The surface covered by the binder combined a helical face, a stretch of strand and several lysine-bearing loops, with phenylalanine and methionine side chains forming a hydrophobic patch among them. It belonged to a DUF370 domain-containing protein from Heyndrickxia, and the binder was a nanobody. None of the nanobody variants was made or assayed; their structures and binding outcomes alike were computed.

Target sequence, possibly one domain of the protein: MYLHVGEDVMVRADEIIAIIDKGSVNQSVIMQEFFQSKKKGMINLSKGKFKSLVITDHQHYLSPLSSSTLLKRLN

Starting nanobody: QLQLVESGGGLVQAGGSMRLSCAASGFSEDDIMGWHRQAPGKQRELVAKIFLNITYYDDSVKGRFTISRDNTKNTVYLQMNSLKVEDTAVYYCAADVVTPYGEIDYWGQGTQVTVSS

Co-folded model of the target and the binder:
């Protein structure tokens, strides 16, 4: 199953580790560990401000869609 | 127009303090901002970076340096305390802009920091 995370980008649902609201990023251990790794791997799908982060095994997406919208699409 | 302009560098005695500023015109709070440094004959190295309110520090500066940003002034700061001679370097402000095609790095011109014993 694929999740549309913004623009024309589709992500395999089984590769998604977390969907984090932008306002919750500071409390996300996953995001803190990624940021400390010195690795690059973020892609911004928003034209303006992003609303959520989609964390996968390879790429992290800054999505213009809210975390609640993305979670509803998975269910 | 995207522009990074560093200021605040100079000469300081070991054990002293210094604050670097980076005017980050055209960058947003959603961009990853950071400070790198390059000592003579060495590779440029990451010193600190900030994304939203998440920070990272190189082990060599942890506990002595603090990165912060003021989004109302579009300015990024590096507060440097307990300076050592090995902190002598050109310090560069950097921005990592996350785009649909990946991350693009932008660099300032650099400001010299010299720590005397």
């Amino acid at each position: 199953m694929y999740l549309h995370v913004g623009e024309d980008v589709m992500v395999r649902a089984d590769e998604i580790i977390a969907i984090i609201d932008k306002g919750s990023v500071n409390q996300s251990v996953i995001m803190q560990e990624f940021f400390q790794s010195k690795k690059k791997g973020m892609i911004n799908l928003s034209k303006g401000k992003f609303k959520s982060l989609v964390i996968t095994d390879h790429q992290h997406y800054l999505s213009p869609l809210s975390s609640s919208t993305l979670l509803k699409r998975l269910n | 127009q995207l522009q990074l302009v560093e200021s605040g560098g100079g000469l300081v005695q070991a054990g002293g303090s210094m604050r670097l500023s980076c005017a980050a015109s055209g960058f947003s709070e959603d961009d990853i901002m950071g400070w790198h440094r390059q000592a003579p004959g060495k590779q440029r190295e990451l010193v600190a970076k900030i994304f939203l309110n998440i920070t990272y520090y190189d082990d060599s500066v942890k506990g002595r340096f603090t990165i912060s940003r003021d989004n109302t002034k579009n300015t990024v700061y590096l507060q440097m305390n307990s300076l050592k001679v090995e902190d002598t370097a050109v310090y560069y402000c950097a921005a990592d802009v996350v785009t649909p095609y990946g991350e693009i790095d932008y660099w300032g011109q650099g400001t010299q920091v010299t720590v005397s014993s």

Residues were numbered sequentially along each chain, not by an antibody scheme. In the starting model, CDR1 reached toward target K22, CDR2 covered the helical face around target F35, and CDR3 ran alongside target K40 to N44. Each step mutated the incumbent, the best design up to that point, and was compared with it.

The first step combined K49Y and F51R in CDR2, and its predicted effect on binding was strongly unfavorable. Binder K49 had rested on target F35 and hydrogen-bonded to its backbone, while binder F51 had touched target M31, F35 and F50. The variant could not be placed reliably. Burying arginine among hydrophobic groups was a plausible cost, although the two mutations were not separated.

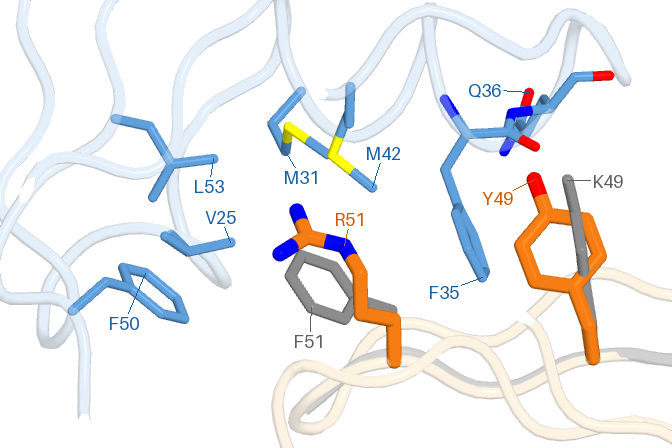
K49Y and F51R laid onto the earlier pose near target M31, F35 and F50, with old side chains gray, new ones orange and target residues blue. Only one of the repeated predictions is pictured each time, with dashes for its possible hydrogen bonds; only those that persist from model to model count as bonds in the text.

The V98E variant showed much poorer predicted binding. In CDR3, the valine had nestled against target M42, I43, N44 and L62, whereas glutamate gave no dependable arrangement. This largely nonpolar site probably could not repay the cost of stripping water from a carboxylate.

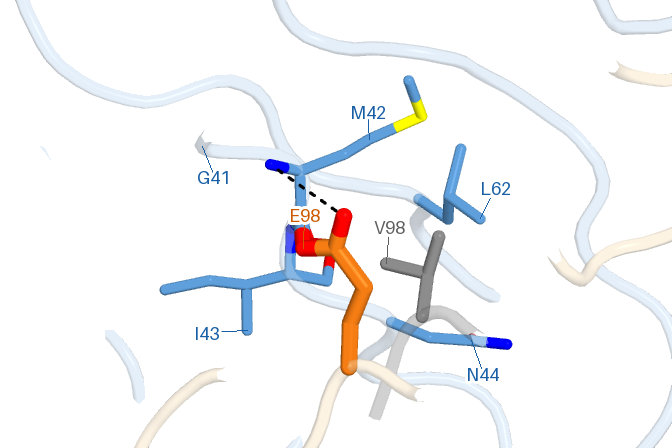
V98E beside target M42, I43, N44 and L62.

According to the prediction, D30L made the binder far worse at holding the target. The CDR1 aspartate had formed a salt bridge with target K22 and touched target F50. Leucine's position was uncertain, but it had no charge to offer the lysine.

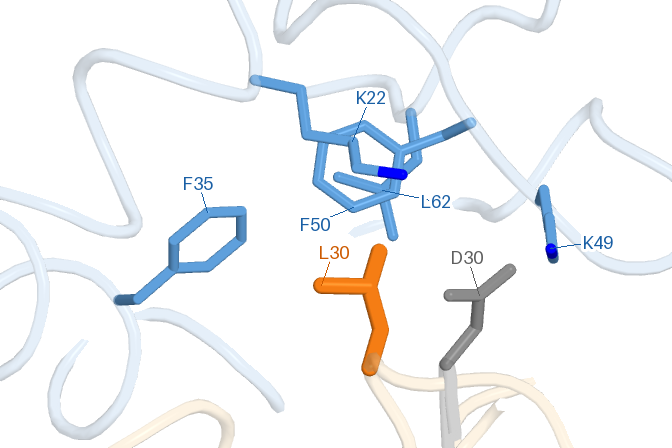
D30L with target K22 and F50.

For K49W, the computed effect on binding was strongly unfavorable. No reliable complex emerged. An indole may have been too bulky for the place where the slender lysine had both leaned on target F35 and reached its backbone.

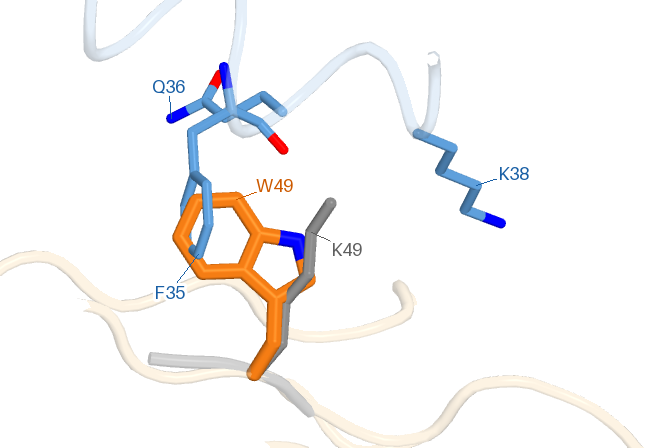
K49W laid onto the earlier pose beside target F35, Q36 and K38.

The variant carrying E29Y and D58E showed poorer predicted binding. E29 in CDR1 had formed salt bridges with the target's K22 and K49, while D58 in CDR2 had no steady partner. Loss of those ion pairs was the simpler explanation, but the geometry was unresolved and D58E could have contributed.

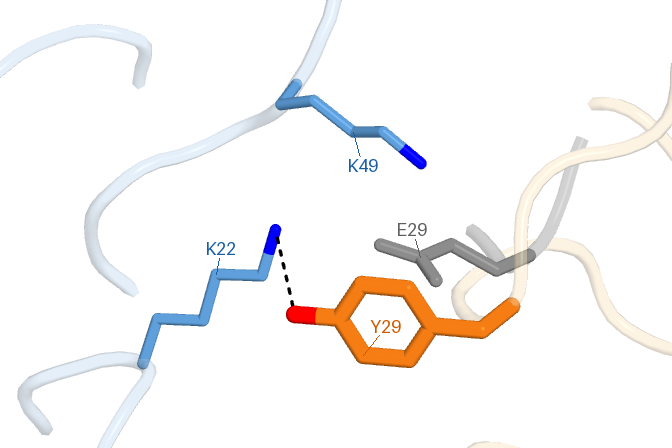
E29Y with the target's K22 and K49.

In the prediction, D105E left the binder worse at holding the target. The CDR3 aspartate had paired with target K40. Glutamate kept the charge and added one methylene, yet gave no trustworthy placement, suggesting that reach mattered as well as charge.

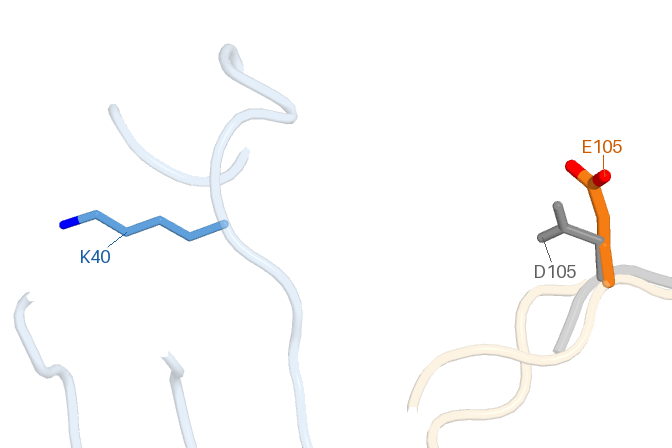
D105E beside target K40.

The next step introduced I54P and E103P, with an unfavorable predicted effect on binding. I54 in CDR2 had covered target V25, M31, Q32 and F35, and E103 in CDR3 had lain against target K40 while hydrogen-bonding to the backbone of target G41 and M42. The new contacts were uncertain. Proline's small, rigid ring might have removed interactions or distorted either loop, and the starting design remained the incumbent.

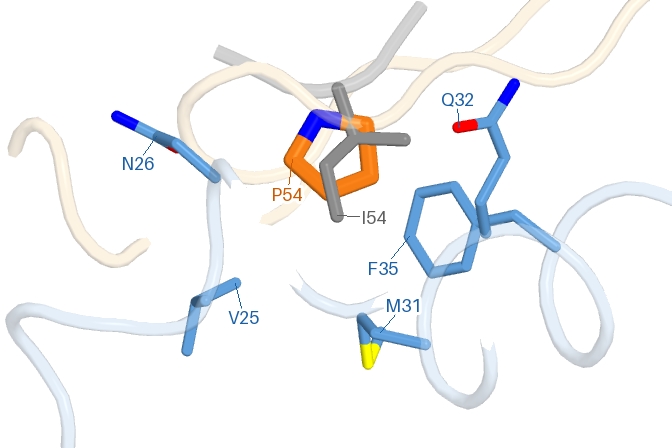
I54P among target V25, M31, Q32 and F35.

The variant with P100L and E103Q, both in CDR3, showed much better predicted binding and became the incumbent. P100 had only grazed target I43 and N44, whereas L100 made a main-chain hydrogen bond with N44. Q103 kept the contact with target K40 and the bonds to the backbone of target G41 and M42, and added packing against M42. Elsewhere, binder I54 gained target N26 and binder F51 lost target F50. Leucine supplied the backbone NH that proline lacked, and glutamine's amide could donate hydrogen bonds as well as accept them. Either might have improved the fit along the target's strand, so neither mutation could take sole credit.

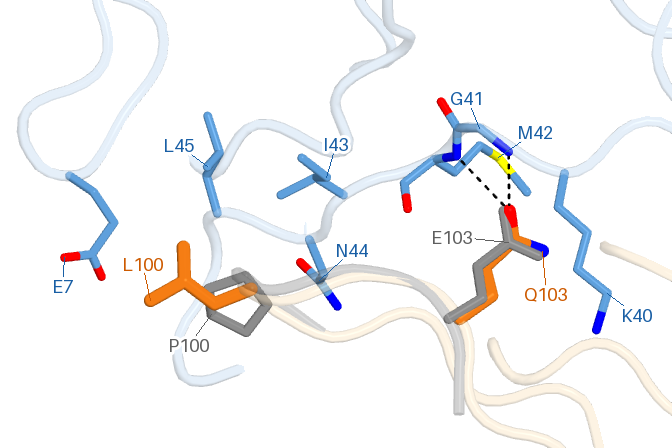
P100L and E103Q along target K40 to L45.

According to the prediction, D30Y with L52G made this new incumbent far worse at holding the target. Tyrosine removed the charge that had paired with target K22, and glycine removed a CDR2 side chain that had touched target K22, V25 and F50. No credible pose remained, perhaps because both mutations weakened the same patch.

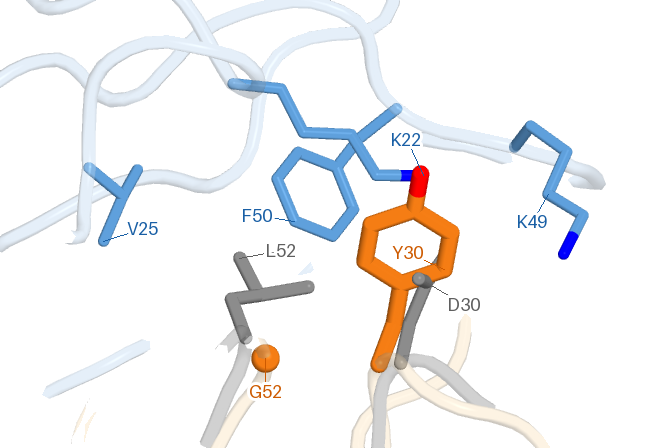
D30Y and L52G laid onto the earlier pose near target K22, V25 and F50.

For T99A in CDR3, the modelled effect on binding was strongly unfavorable. T99 had bonded to target N44 from backbone to backbone, which alanine could in principle also do, yet the variant had no reliable placement. The contacts did not explain the loss, though threonine may have helped shape the loop.

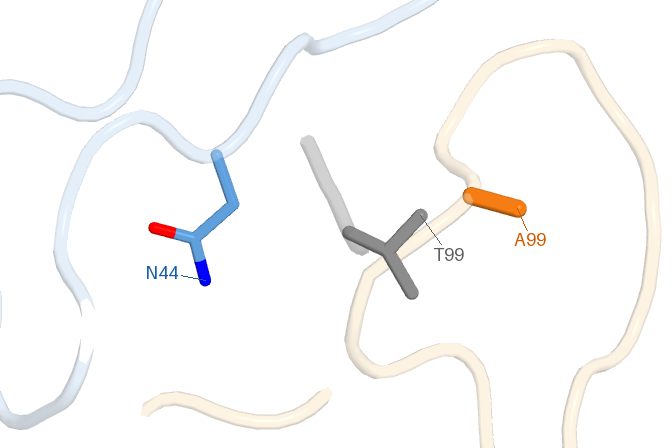
T99A beside target N44.

The variant combining L52I and I54V showed much poorer predicted binding. L52 had met target K22, V25 and F50, and I54 had spanned target V25, N26, M31, Q32 and F35. Both replacements stayed hydrophobic, but one moved a branch and the other removed a carbon. The complex became uncertain, suggesting that this face was sensitive to shape.

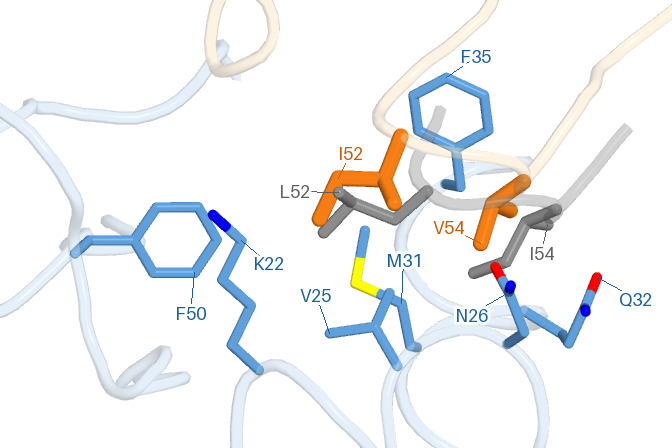
L52I and I54V against target K22, V25, M31 and F35.

By the prediction, F51W made the binder better at holding the target, and it was carried forward. Phenylalanine had contacted target M31, F35 and M42; tryptophan kept these and also reached target L53, although binder L52 lost touch with target K22. The larger ring probably filled the hydrophobic patch more completely.

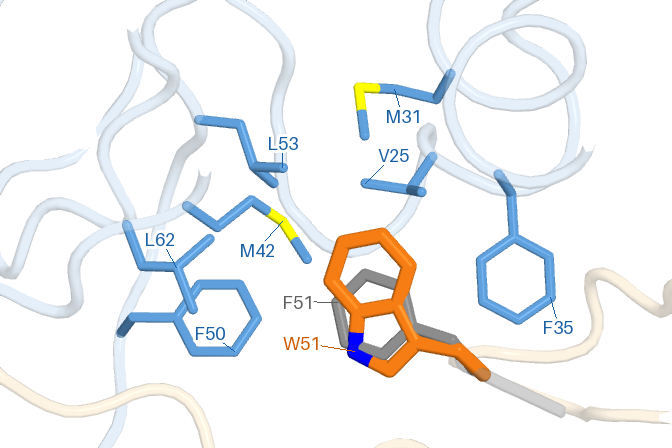
F51W among target M31, F35, M42 and L53.

The following step paired V98S with L100I, and its computed effect on binding was strongly unfavorable. V98 had packed against target M42, I43, N44 and L62 and bonded to N44 through its backbone, but serine made no lasting contact. I100 lost the main-chain bond to N44 and merely brushed M42. Binder T99 also lost its bond to target N44, binder D96 its salt bridge with target K40, and binder K49 its bond to target F35. New contacts from binder W51 to target F50 and L62 did not compensate for what looked like a loosening of CDR3.

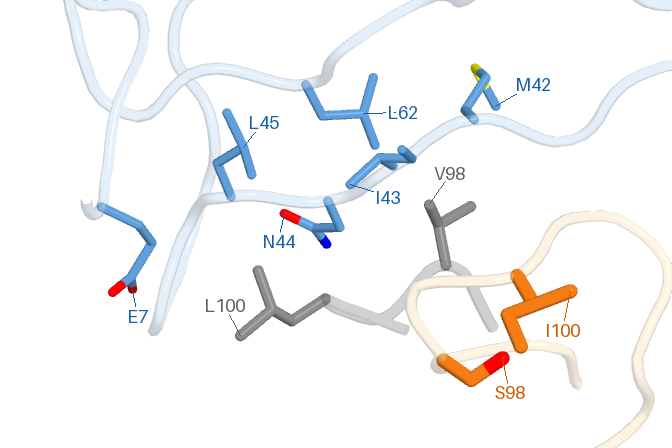
V98S and L100I near target M42, I43, N44 and L62.

The L52E variant showed far poorer predicted binding. Leucine had rested on target V25, and glutamate could not be positioned with confidence. Despite the nearby target lysines, a carboxylate seemed a poor substitute for that nonpolar contact.

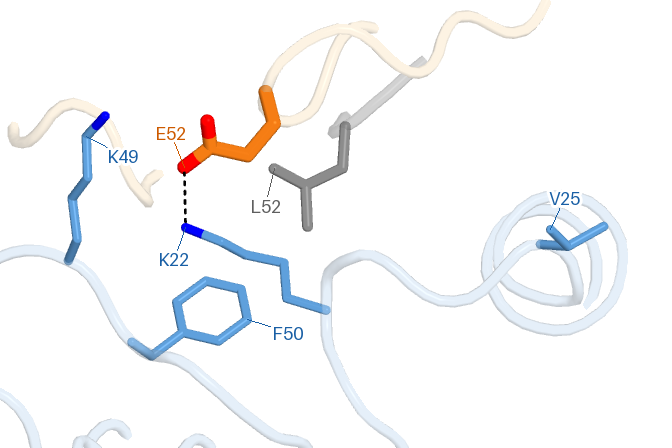
L52E with target K22, V25, K49 and F50.

According to the prediction, I32W with N53L made the binder much worse at holding the target. In CDR1, I32 had touched target F35, and tryptophan added target F34 and M42. In CDR2, leucine packed against target N26, which asparagine had only skimmed. These broader contacts did not account for the result.

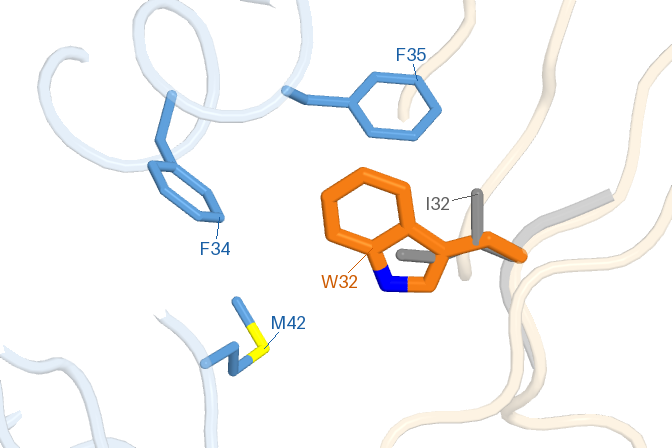
I32W beside target F34, F35 and M42.

For I32Y with K49A, the expected effect on binding was strongly unfavorable. Both positions still touched target F35, but alanine could not make the lysine's hydrogen bond to its backbone. Binder I54 also lost target Q32, and binder D96 and D105 lost their salt bridges with target K40, suggesting a disturbance that spread across the interface.

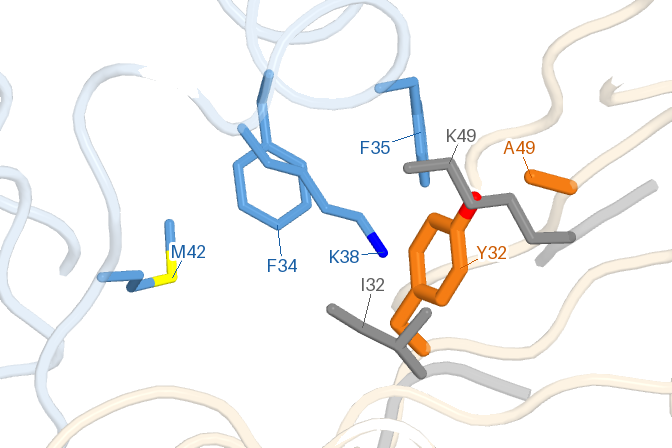
I32Y and K49A around target F34, F35 and K38.

The I32L variant showed poorer predicted binding. Leucine lay against target F35 as isoleucine had, so the contacts offered no explanation. A preference for isoleucine's compact, beta-branched shape would have fitted all the replacements tried there.

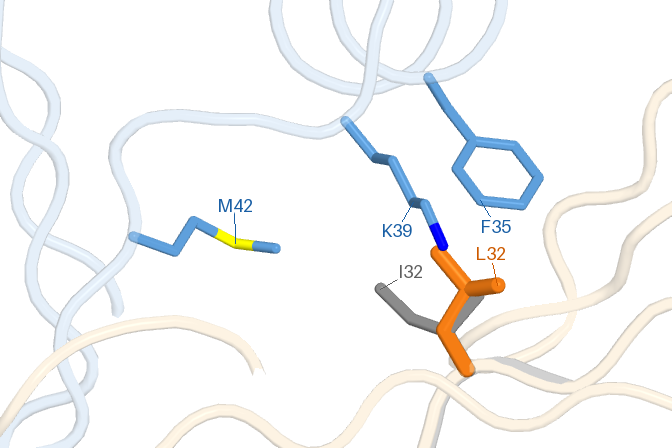
I32L near target F35, K39 and M42.

In the prediction, T99L left the binder worse at holding the target, although the main-chain bond to target N44 survived. Since both alanine and leucine fell short, threonine's hydroxyl or its tendency toward an extended backbone may have supported the loop.

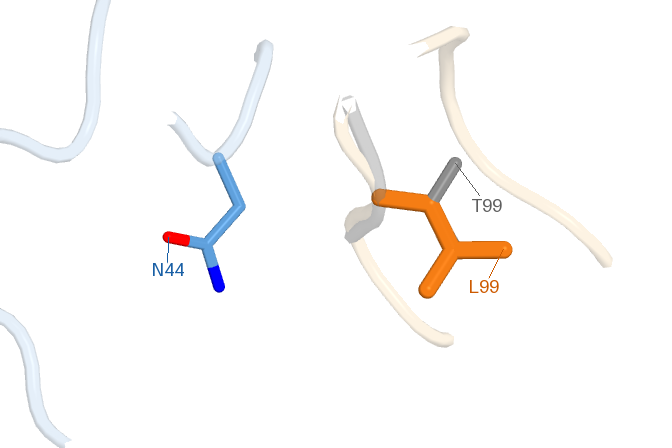
T99L beside target N44.

The step combining D30N and L52F had an unfavorable predicted effect on binding. Asparagine kept the contact with target F50 but lost the salt bridge with target K22. Phenylalanine met target K22 and F50 in place of V25, and binder N53 gained a backbone hydrogen bond to target N26. The missing charge was a plausible cost, shared by every replacement of D30, but the part played by L52F was not isolated.

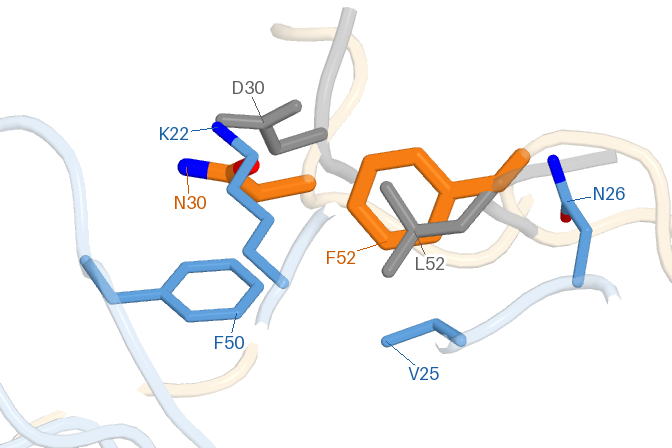
D30N and L52F with target K22, V25, N26 and F50.

The best design overall carried F51W, P100L and E103Q. Its predicted binding was far better than that of the start, and its interface was modelled with moderate confidence.

Final nanobody: QLQLVESGGGLVQAGGSMRLSCAASGFSEDDIMGWHRQAPGKQRELVAKIWLNITYYDDSVKGRFTISRDNTKNTVYLQMNSLKVEDTAVYYCAADVVTLYGQIDYWGQGTQVTVSS

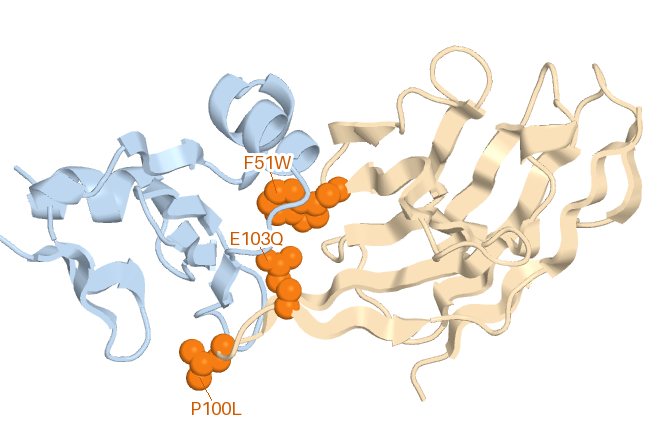
The whole final complex, with the target pale blue, the binder pale orange and the side chains that differed from the start as orange spheres.

The predictions favored a binder that fitted the hydrophobic patch closely. A large aromatic, W51, lay against target M31, F35, M42 and L53, with the binder's aliphatic I32, L52 and I54 around it and its K49 and Y56 adding packing and hydrogen bonds near target F35. Along the target's strand, they favored a small hydrophobic residue at binder position 98, threonine at 99, and the pair L100 and Q103, together hydrogen-bonding to target G41, M42 and N44. Short acidic side chains met the lysines, with binder D30 facing target K22 and binder D96 and D105 facing target K40.

The predictions disfavored charge at the binder's nonpolar positions 52 and 98, and probably 51, as well as removing the acid at 30, lengthening it at 105 or replacing the lysine at 49. Even conservative exchanges were often predicted to weaken binding, and added bulk was no dependable gain: the favored side chains matched this surface in shape as well as chemistry.